The target is 2-iminobutanoate/2-iminopropanoate deaminase from Actinomycetes.

Target sequence: MTEKTALTPATHTTPPAKFSHGVKKGNILQVAGQVGFLSAVEGEAPKPAGPTLREQTLQTFANVKAVLEEGGATWDDVMMMRVYLTDVDHFAEMNEIYNAYFEEQGLKQPPAARTTVYVGLPKGLLIEIDALAVLG

Starting minibinder sequence: GIYEFDDDTVAYVDEDLLSPEALAKFEKVYEKYLREREENPDDEEQEEITNNYIAYFYIMYGGAVRFYEKER

All structures and binding changes described here are predictions from a computational model, not experimental observations.

What happens when the starting binder takes the mutations E27K, E31A and Y68V?

Predicted binding is essentially unchanged. Binder positions 27 and 31 in helix 1 and position 68 in strand 3 make no lasting contact with the target before or after, which probably explains the tolerance. The starting design remains the current lead.

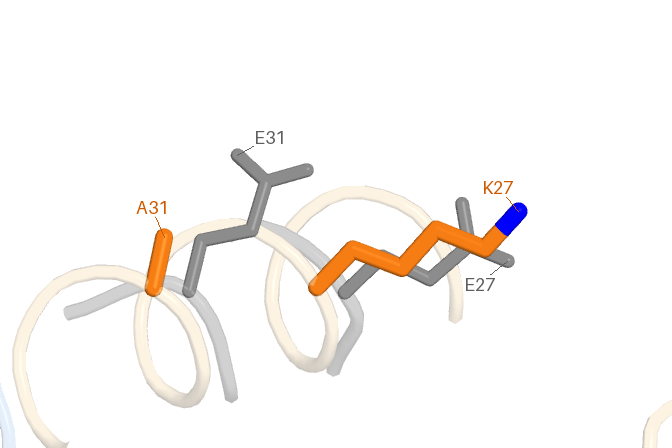
E27K and E31A, with old side chains in gray and new ones in orange; target residues, blue in close-ups, are too distant to appear here. These views use one predicted model apiece and draw its polar contacts as dashes; the text counts only contacts that most of the models share.

How does the binder fare with L18Q in a loop and Y56N in helix 2?

It is predicted to bind more weakly, and neither mutation is kept. Position 18 only grazes target P16 either way, and N56 still meets target P46, as the tyrosine did. Elsewhere, binder I59 shifts from target L125 to V35, and binder K25 loses its salt bridge to target E42. A small amide may be a poor substitute for an aromatic ring against proline, though Y56N is not tested alone.

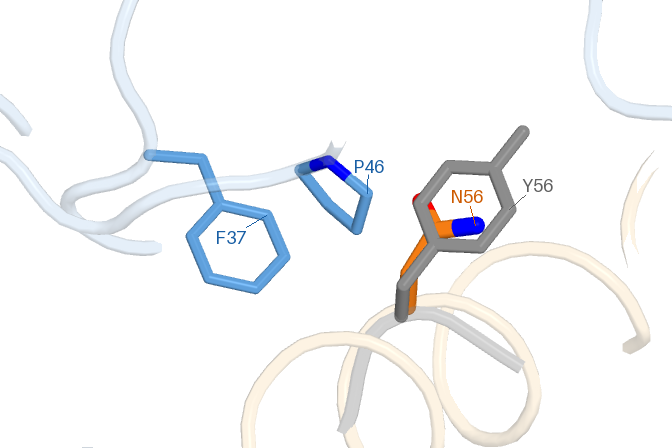
Y56N beside target F37 and P46.

What do A11L, K32L and G62P do together?

The modelled interface holds about level, so the current lead stays. Binder position 11 in strand 2 remains out of contact. In helix 1, K32 gives up a hydrogen bond to the backbone of target G43, and the leucine rests on target E44 and A45 instead. The new loop proline lies against target A17 and F19, and binder A55 reaches target F37, but the salt bridge from binder K25 to target E42 disappears. Added packing may roughly offset the lost polar contacts.

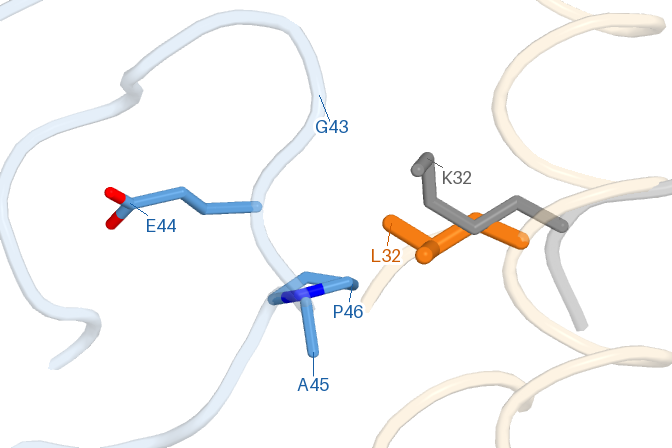
K32L with target G43, E44, A45 and P46.

What about A22M in helix 1 with Y53L in helix 2?

This design underperforms in silico and is set aside. Methionine keeps the alanine's contact with target P16, whereas leucine hardly reaches target A45, on which the tyrosine rested. That suggests position 53 benefits from the reach of a ring, although extra bulk at 22 could also contribute.

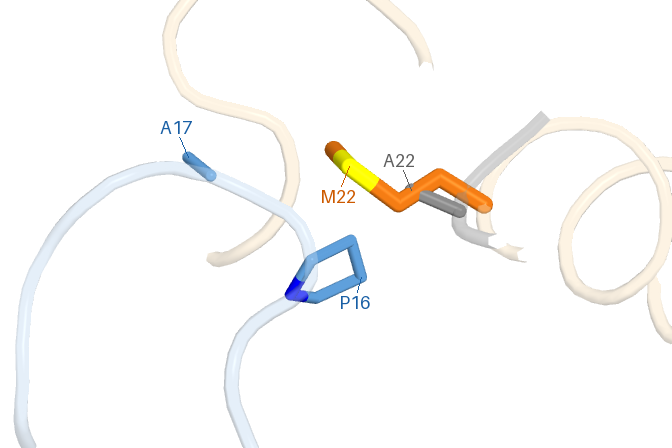
A22M near target P16 and A17.

How does the combination of A22G, I59F and Y61D turn out?

Predicted binding is much weaker. In the current lead, binder A22 and Y61 both touch target P16, while I59 in helix 2 sits against the hydrophobic target residues F37 and L125. The mutant cannot be placed reliably on the target, so its contacts are unknown. Crowding at 59 and a charge in place of the ring at 61 are both plausible causes.

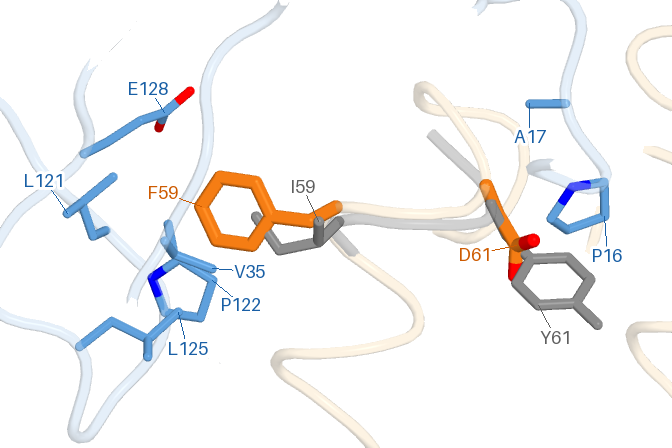
I59F and Y61D among target residues including P16, A17, V35 and L125.

And if the mutations are A22S and Y61N?

The result is a large predicted loss, with no dependable bound structure. Both binder positions originally lie against target P16, and both now carry small polar side chains. Since I59 is unchanged here, disturbing the nonpolar cover around that proline appears to be costly in itself.

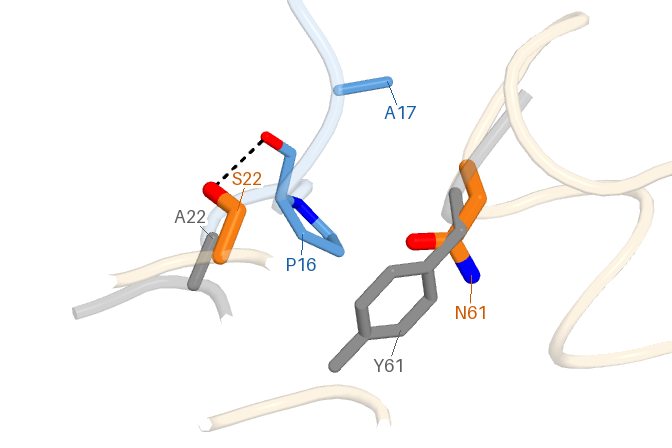
Y61N and A22S around target P16 and A17.

What follows from N51L, Y58T and I59H, all in helix 2?

The modelled interface deteriorates sharply, and the binder's placement becomes uncertain. Beforehand, N51 touches target K123, Y58 covers target P122, and I59 meets target F37 and L125. A short threonine and a polar histidine may suit this largely hydrophobic patch poorly, but the three effects cannot be separated.

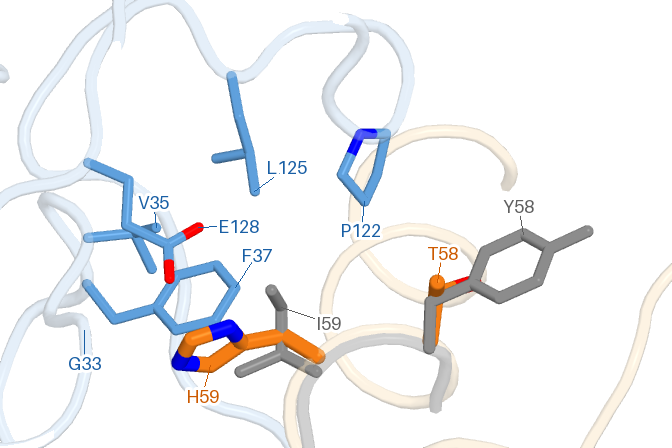
I59H and Y58T with target residues including V35, F37, P122 and L125.

How does a design with K32N, Y53L and A55I compare?

It is predicted to bind far more weakly, and no trustworthy arrangement of the complex emerges. The original K32 bonds to the backbone of target G43, Y53 rests on target A45, and A55 in helix 2 fits against target P122 and L125. Branched isoleucine may be too large for the alanine's space, while the shorter side chains at 32 and 53 may fall short of their partners.

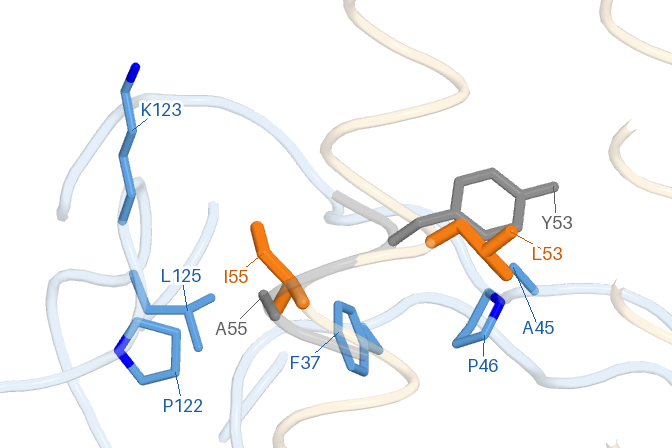
A55I and Y53L with target residues including A45, P46, P122 and L125.

What is the effect of pairing N51D with Y61L?

Predicted binding is weaker, and the starting design is still the current lead. The original residues touch target K123 and P16 respectively, but the mutant's position is too uncertain to assign new contacts. Aspartate near a lysine is chemically reasonable, so suspicion falls more on the loss of the ring at 61.

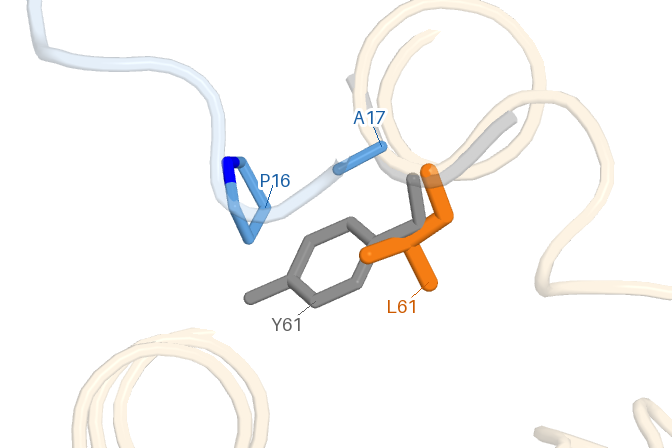
Y61L next to target P16 and A17.

What comes of N52Y and M60A in helix 2?

They bring a predicted loss. Tyrosine keeps the contact with target P48 and adds K47, and binder V29 and K32 gain packing in the target's G43–E44 stretch. Alanine at 60 retains the backbone hydrogen bond to target A17 and the contact with P16, but loses the methionine's reach to target P15 and H21. That long side chain may be worth more than the added contacts.

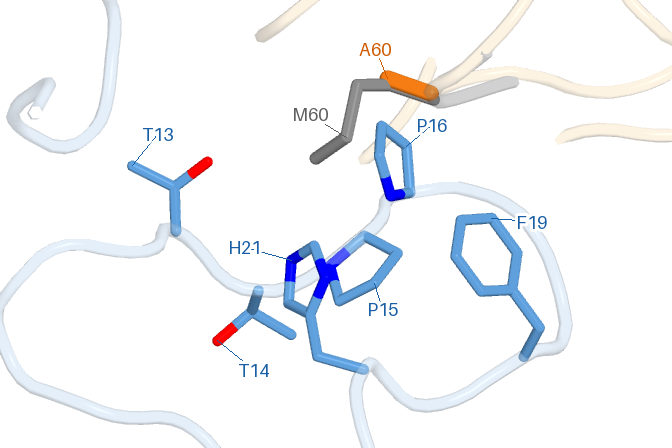
M60A facing target T13, T14, P15, P16, F19 and H21.

Where do Y58F, I59M and Y61R leave the binder?

It underperforms by a wide margin in silico, with no credible bound position. The replaced residues contact target P122, the F37 and L125 pair, and P16, respectively. The first two mutations keep hydrophobic character, making the charged arginine a natural suspect, though flexible methionine may also fail to match the shape of isoleucine.

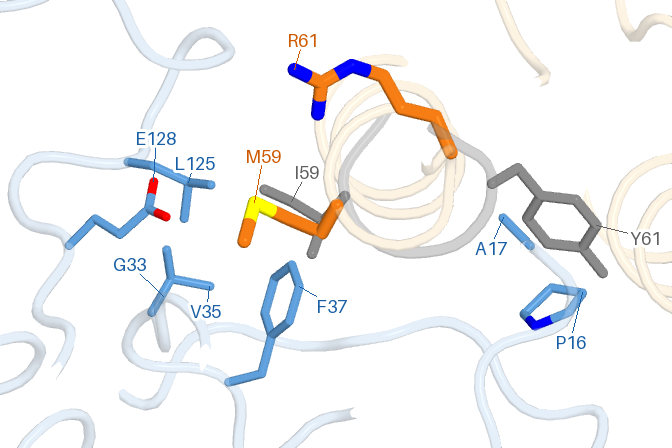
I59M and Y61R with target residues including P16, A17, F37 and L125.

What happens with E4D and Y53F?

Predicted binding is stronger, and this design becomes the current lead with both mutations. Position 4 in strand 1 stays away from the interface, so Y53F is the likelier contributor. Phenylalanine keeps the contact with target A45 and adds P46, suggesting that a ring without the hydroxyl suits these nonpolar residues. Binder K32 also gains packing on target E44 and A45, and binder E36 on A45, although the salt bridge from binder K25 to target E42 is lost.

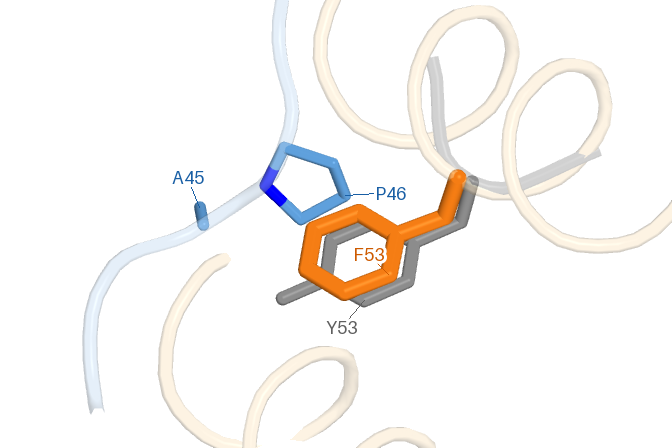
Y53F against target A45 and P46.

How does this lead respond to K32L, N51D and Y58L?

The modelled interface improves, and all three mutations are carried forward. Binder D51 still lies against target K123 and now forms a salt bridge with it. L32 gives up the hydrogen bond to target G43 and the contact with A45, nestling against G43 and E44, while L58 maintains the contact with target P122. The charge pair is an appealing explanation, but no design isolates it. N51D's presence here also suggests that Y61L drove the earlier loss when those two were paired.

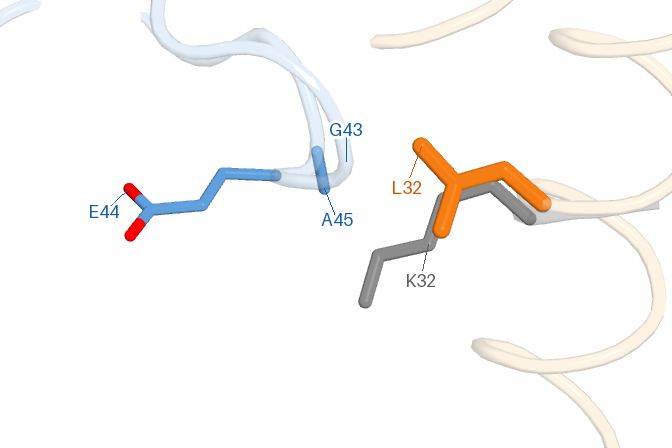
K32L alongside target G43, E44 and A45.

What if the neighbors at 51 and 52 change through D51E and N52I?

The design is predicted to bind more weakly and is not kept. Glutamate preserves the salt bridge to target K123, and position 52 moves from target K47 to P46 and P48. However, binder E47 loses its own salt bridge to K123, and binder A55 loses contact with target P122. The longer acid or the branched isoleucine may alter how helix 2 sits.

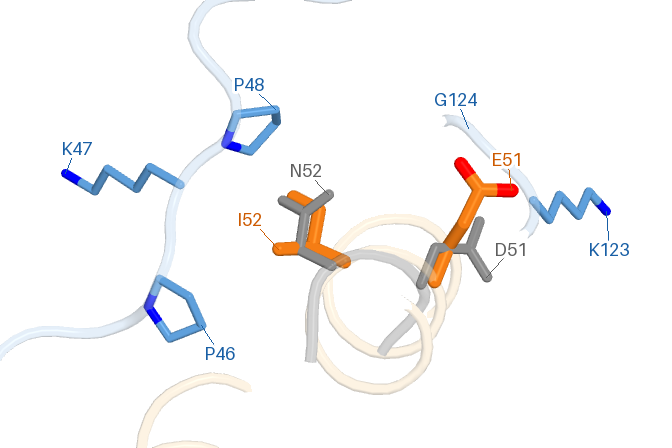
N52I and D51E with target P46, K47, P48, K123 and G124.

What do the aromatic mutations L32Y and E36F do in helix 1?

The modelled interface deteriorates. Tyrosine only brushes target E42 and G43, where leucine sat against G43 and E44. Phenylalanine at 36 keeps target A45 and adds E44, apparently without compensating. A ring at 32 may fit this target loop less well than leucine, although F36 could share responsibility.

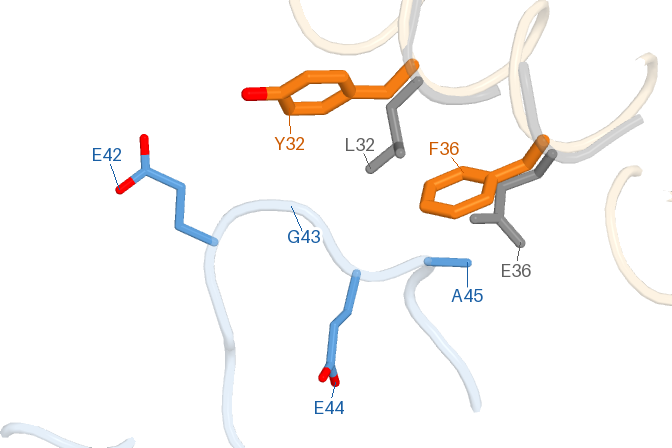
L32Y and E36F along target E42, G43, E44 and A45.

How do D16S and E36A affect the current lead?

There is no appreciable predicted change, and neither mutation is adopted. Binder loop position 16 has no persistent target contact in either form. Alanine at 36 drops the contact with target A45, which therefore seems to contribute little.

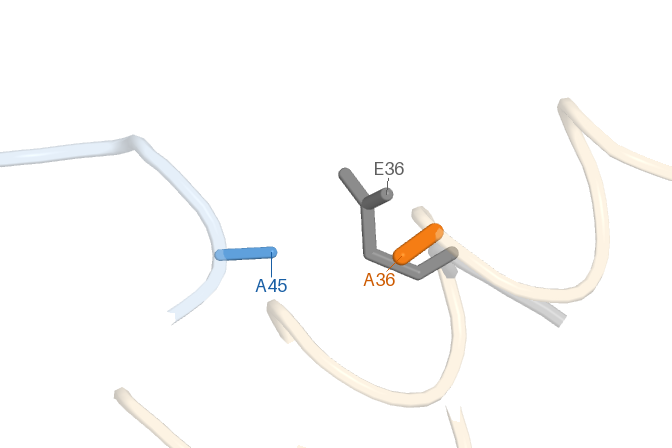
E36A near target A45.

What results from D51E, N52E and L58M?

Predicted binding is weaker, so the current lead stands. Binder E52 touches target P48 as well as K47, and M58 stays on target P122. Yet E51 now meets target K123 without a salt bridge, binder E47 loses its bridge to that lysine, and binder A55 leaves P122. Both designs containing D51E share those last two losses, hinting that acid length matters, though both also alter N52.

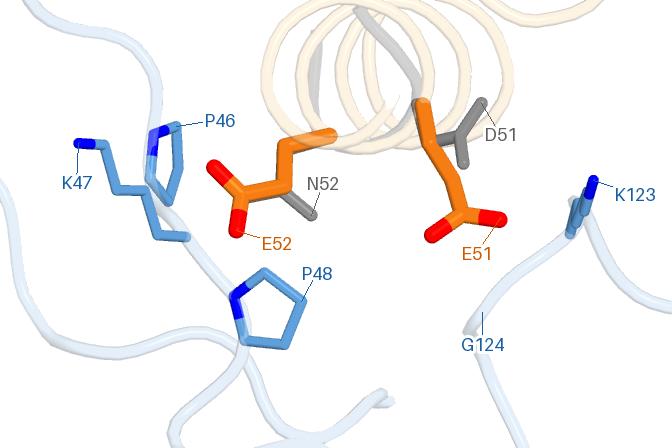
N52E and D51E with target P46, K47, P48, K123 and G124.

What is the outcome of A22G, K25Q and V29E in helix 1?

There is a predicted gain, and the design becomes the current lead. Where K25 had no lasting contact, glutamine hydrogen-bonds to the backbone of target T14 and lies against P16. Glycine at 22 largely withdraws from P16, E29 just grazes target T13, and binder M60 gains contact with T13. Q25 looks the likeliest contributor, since its amide suits an exposed backbone, but it is not tested separately.

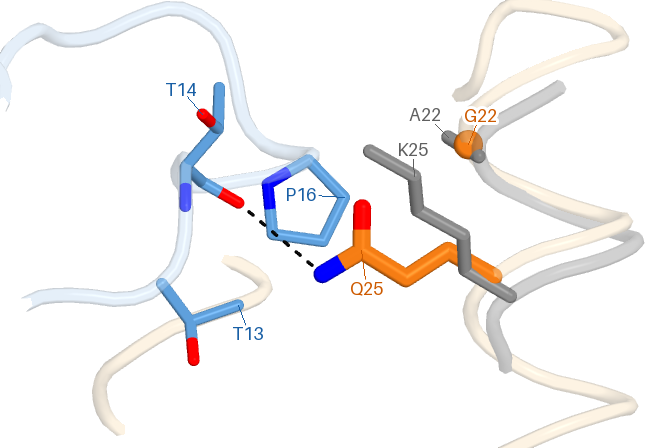
K25Q and A22G beside target T13, T14 and P16.

Which design comes out best overall?

This last one, which carries E4D, A22G, K25Q, V29E, K32L, N51D, Y53F and Y58L. It is predicted to bind much more tightly than the starting design, and its interface is modelled with confidence.

Final sequence: GIYDFDDDTVAYVDEDLLSPEGLAQFEKEYELYLREREENPDDEEQEEITDNFIAYFLIMYGGAVRFYEKER

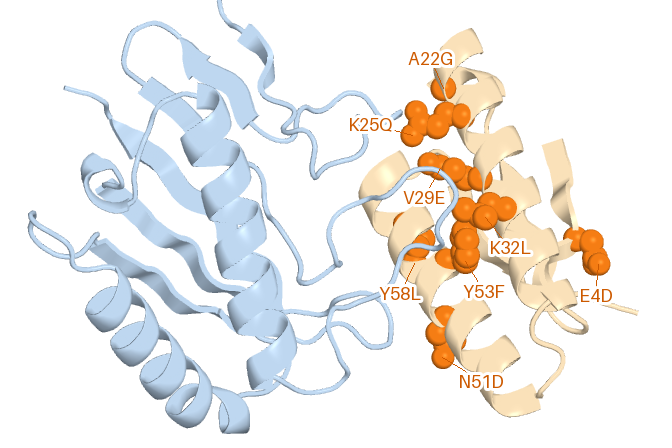
The final complex, with the target in pale blue, the binder in pale orange and side chains that differ from the start as orange spheres.

What does this target want from a binder?

The predictions favor a hydrophobic face on helix 2 set against the target's proline-rich loops. Aromatic rings suit three binder positions: F53 on target A45 and P46, Y56 on target F37 and P46, and Y61 on target P16. Among them sit a small A55 against target L125, aliphatic L58 and I59 around target P122 and V35, and a long M60 that reaches target T13, P15, P16 and H21 while its backbone bonds to A17.

Around that core, the predictions favor a short acid at binder 51 for target K123, asparagine at 52 beside target K47 and P48, glutamine at 25 for the backbone of target T14, and leucine at 32 against target G43 and E44. Binder K28 adds a salt bridge to target E42, and binder R35 a hydrogen bond to the backbone of target G43.

They disfavor removing the rings at 53, 56 or 61, shortening M60, enlarging A55, replacing I59 or N52, lengthening the acid at 51, and putting rings at both 32 and 36. Because the mutations come in groups, each of these single-position preferences remains an inference.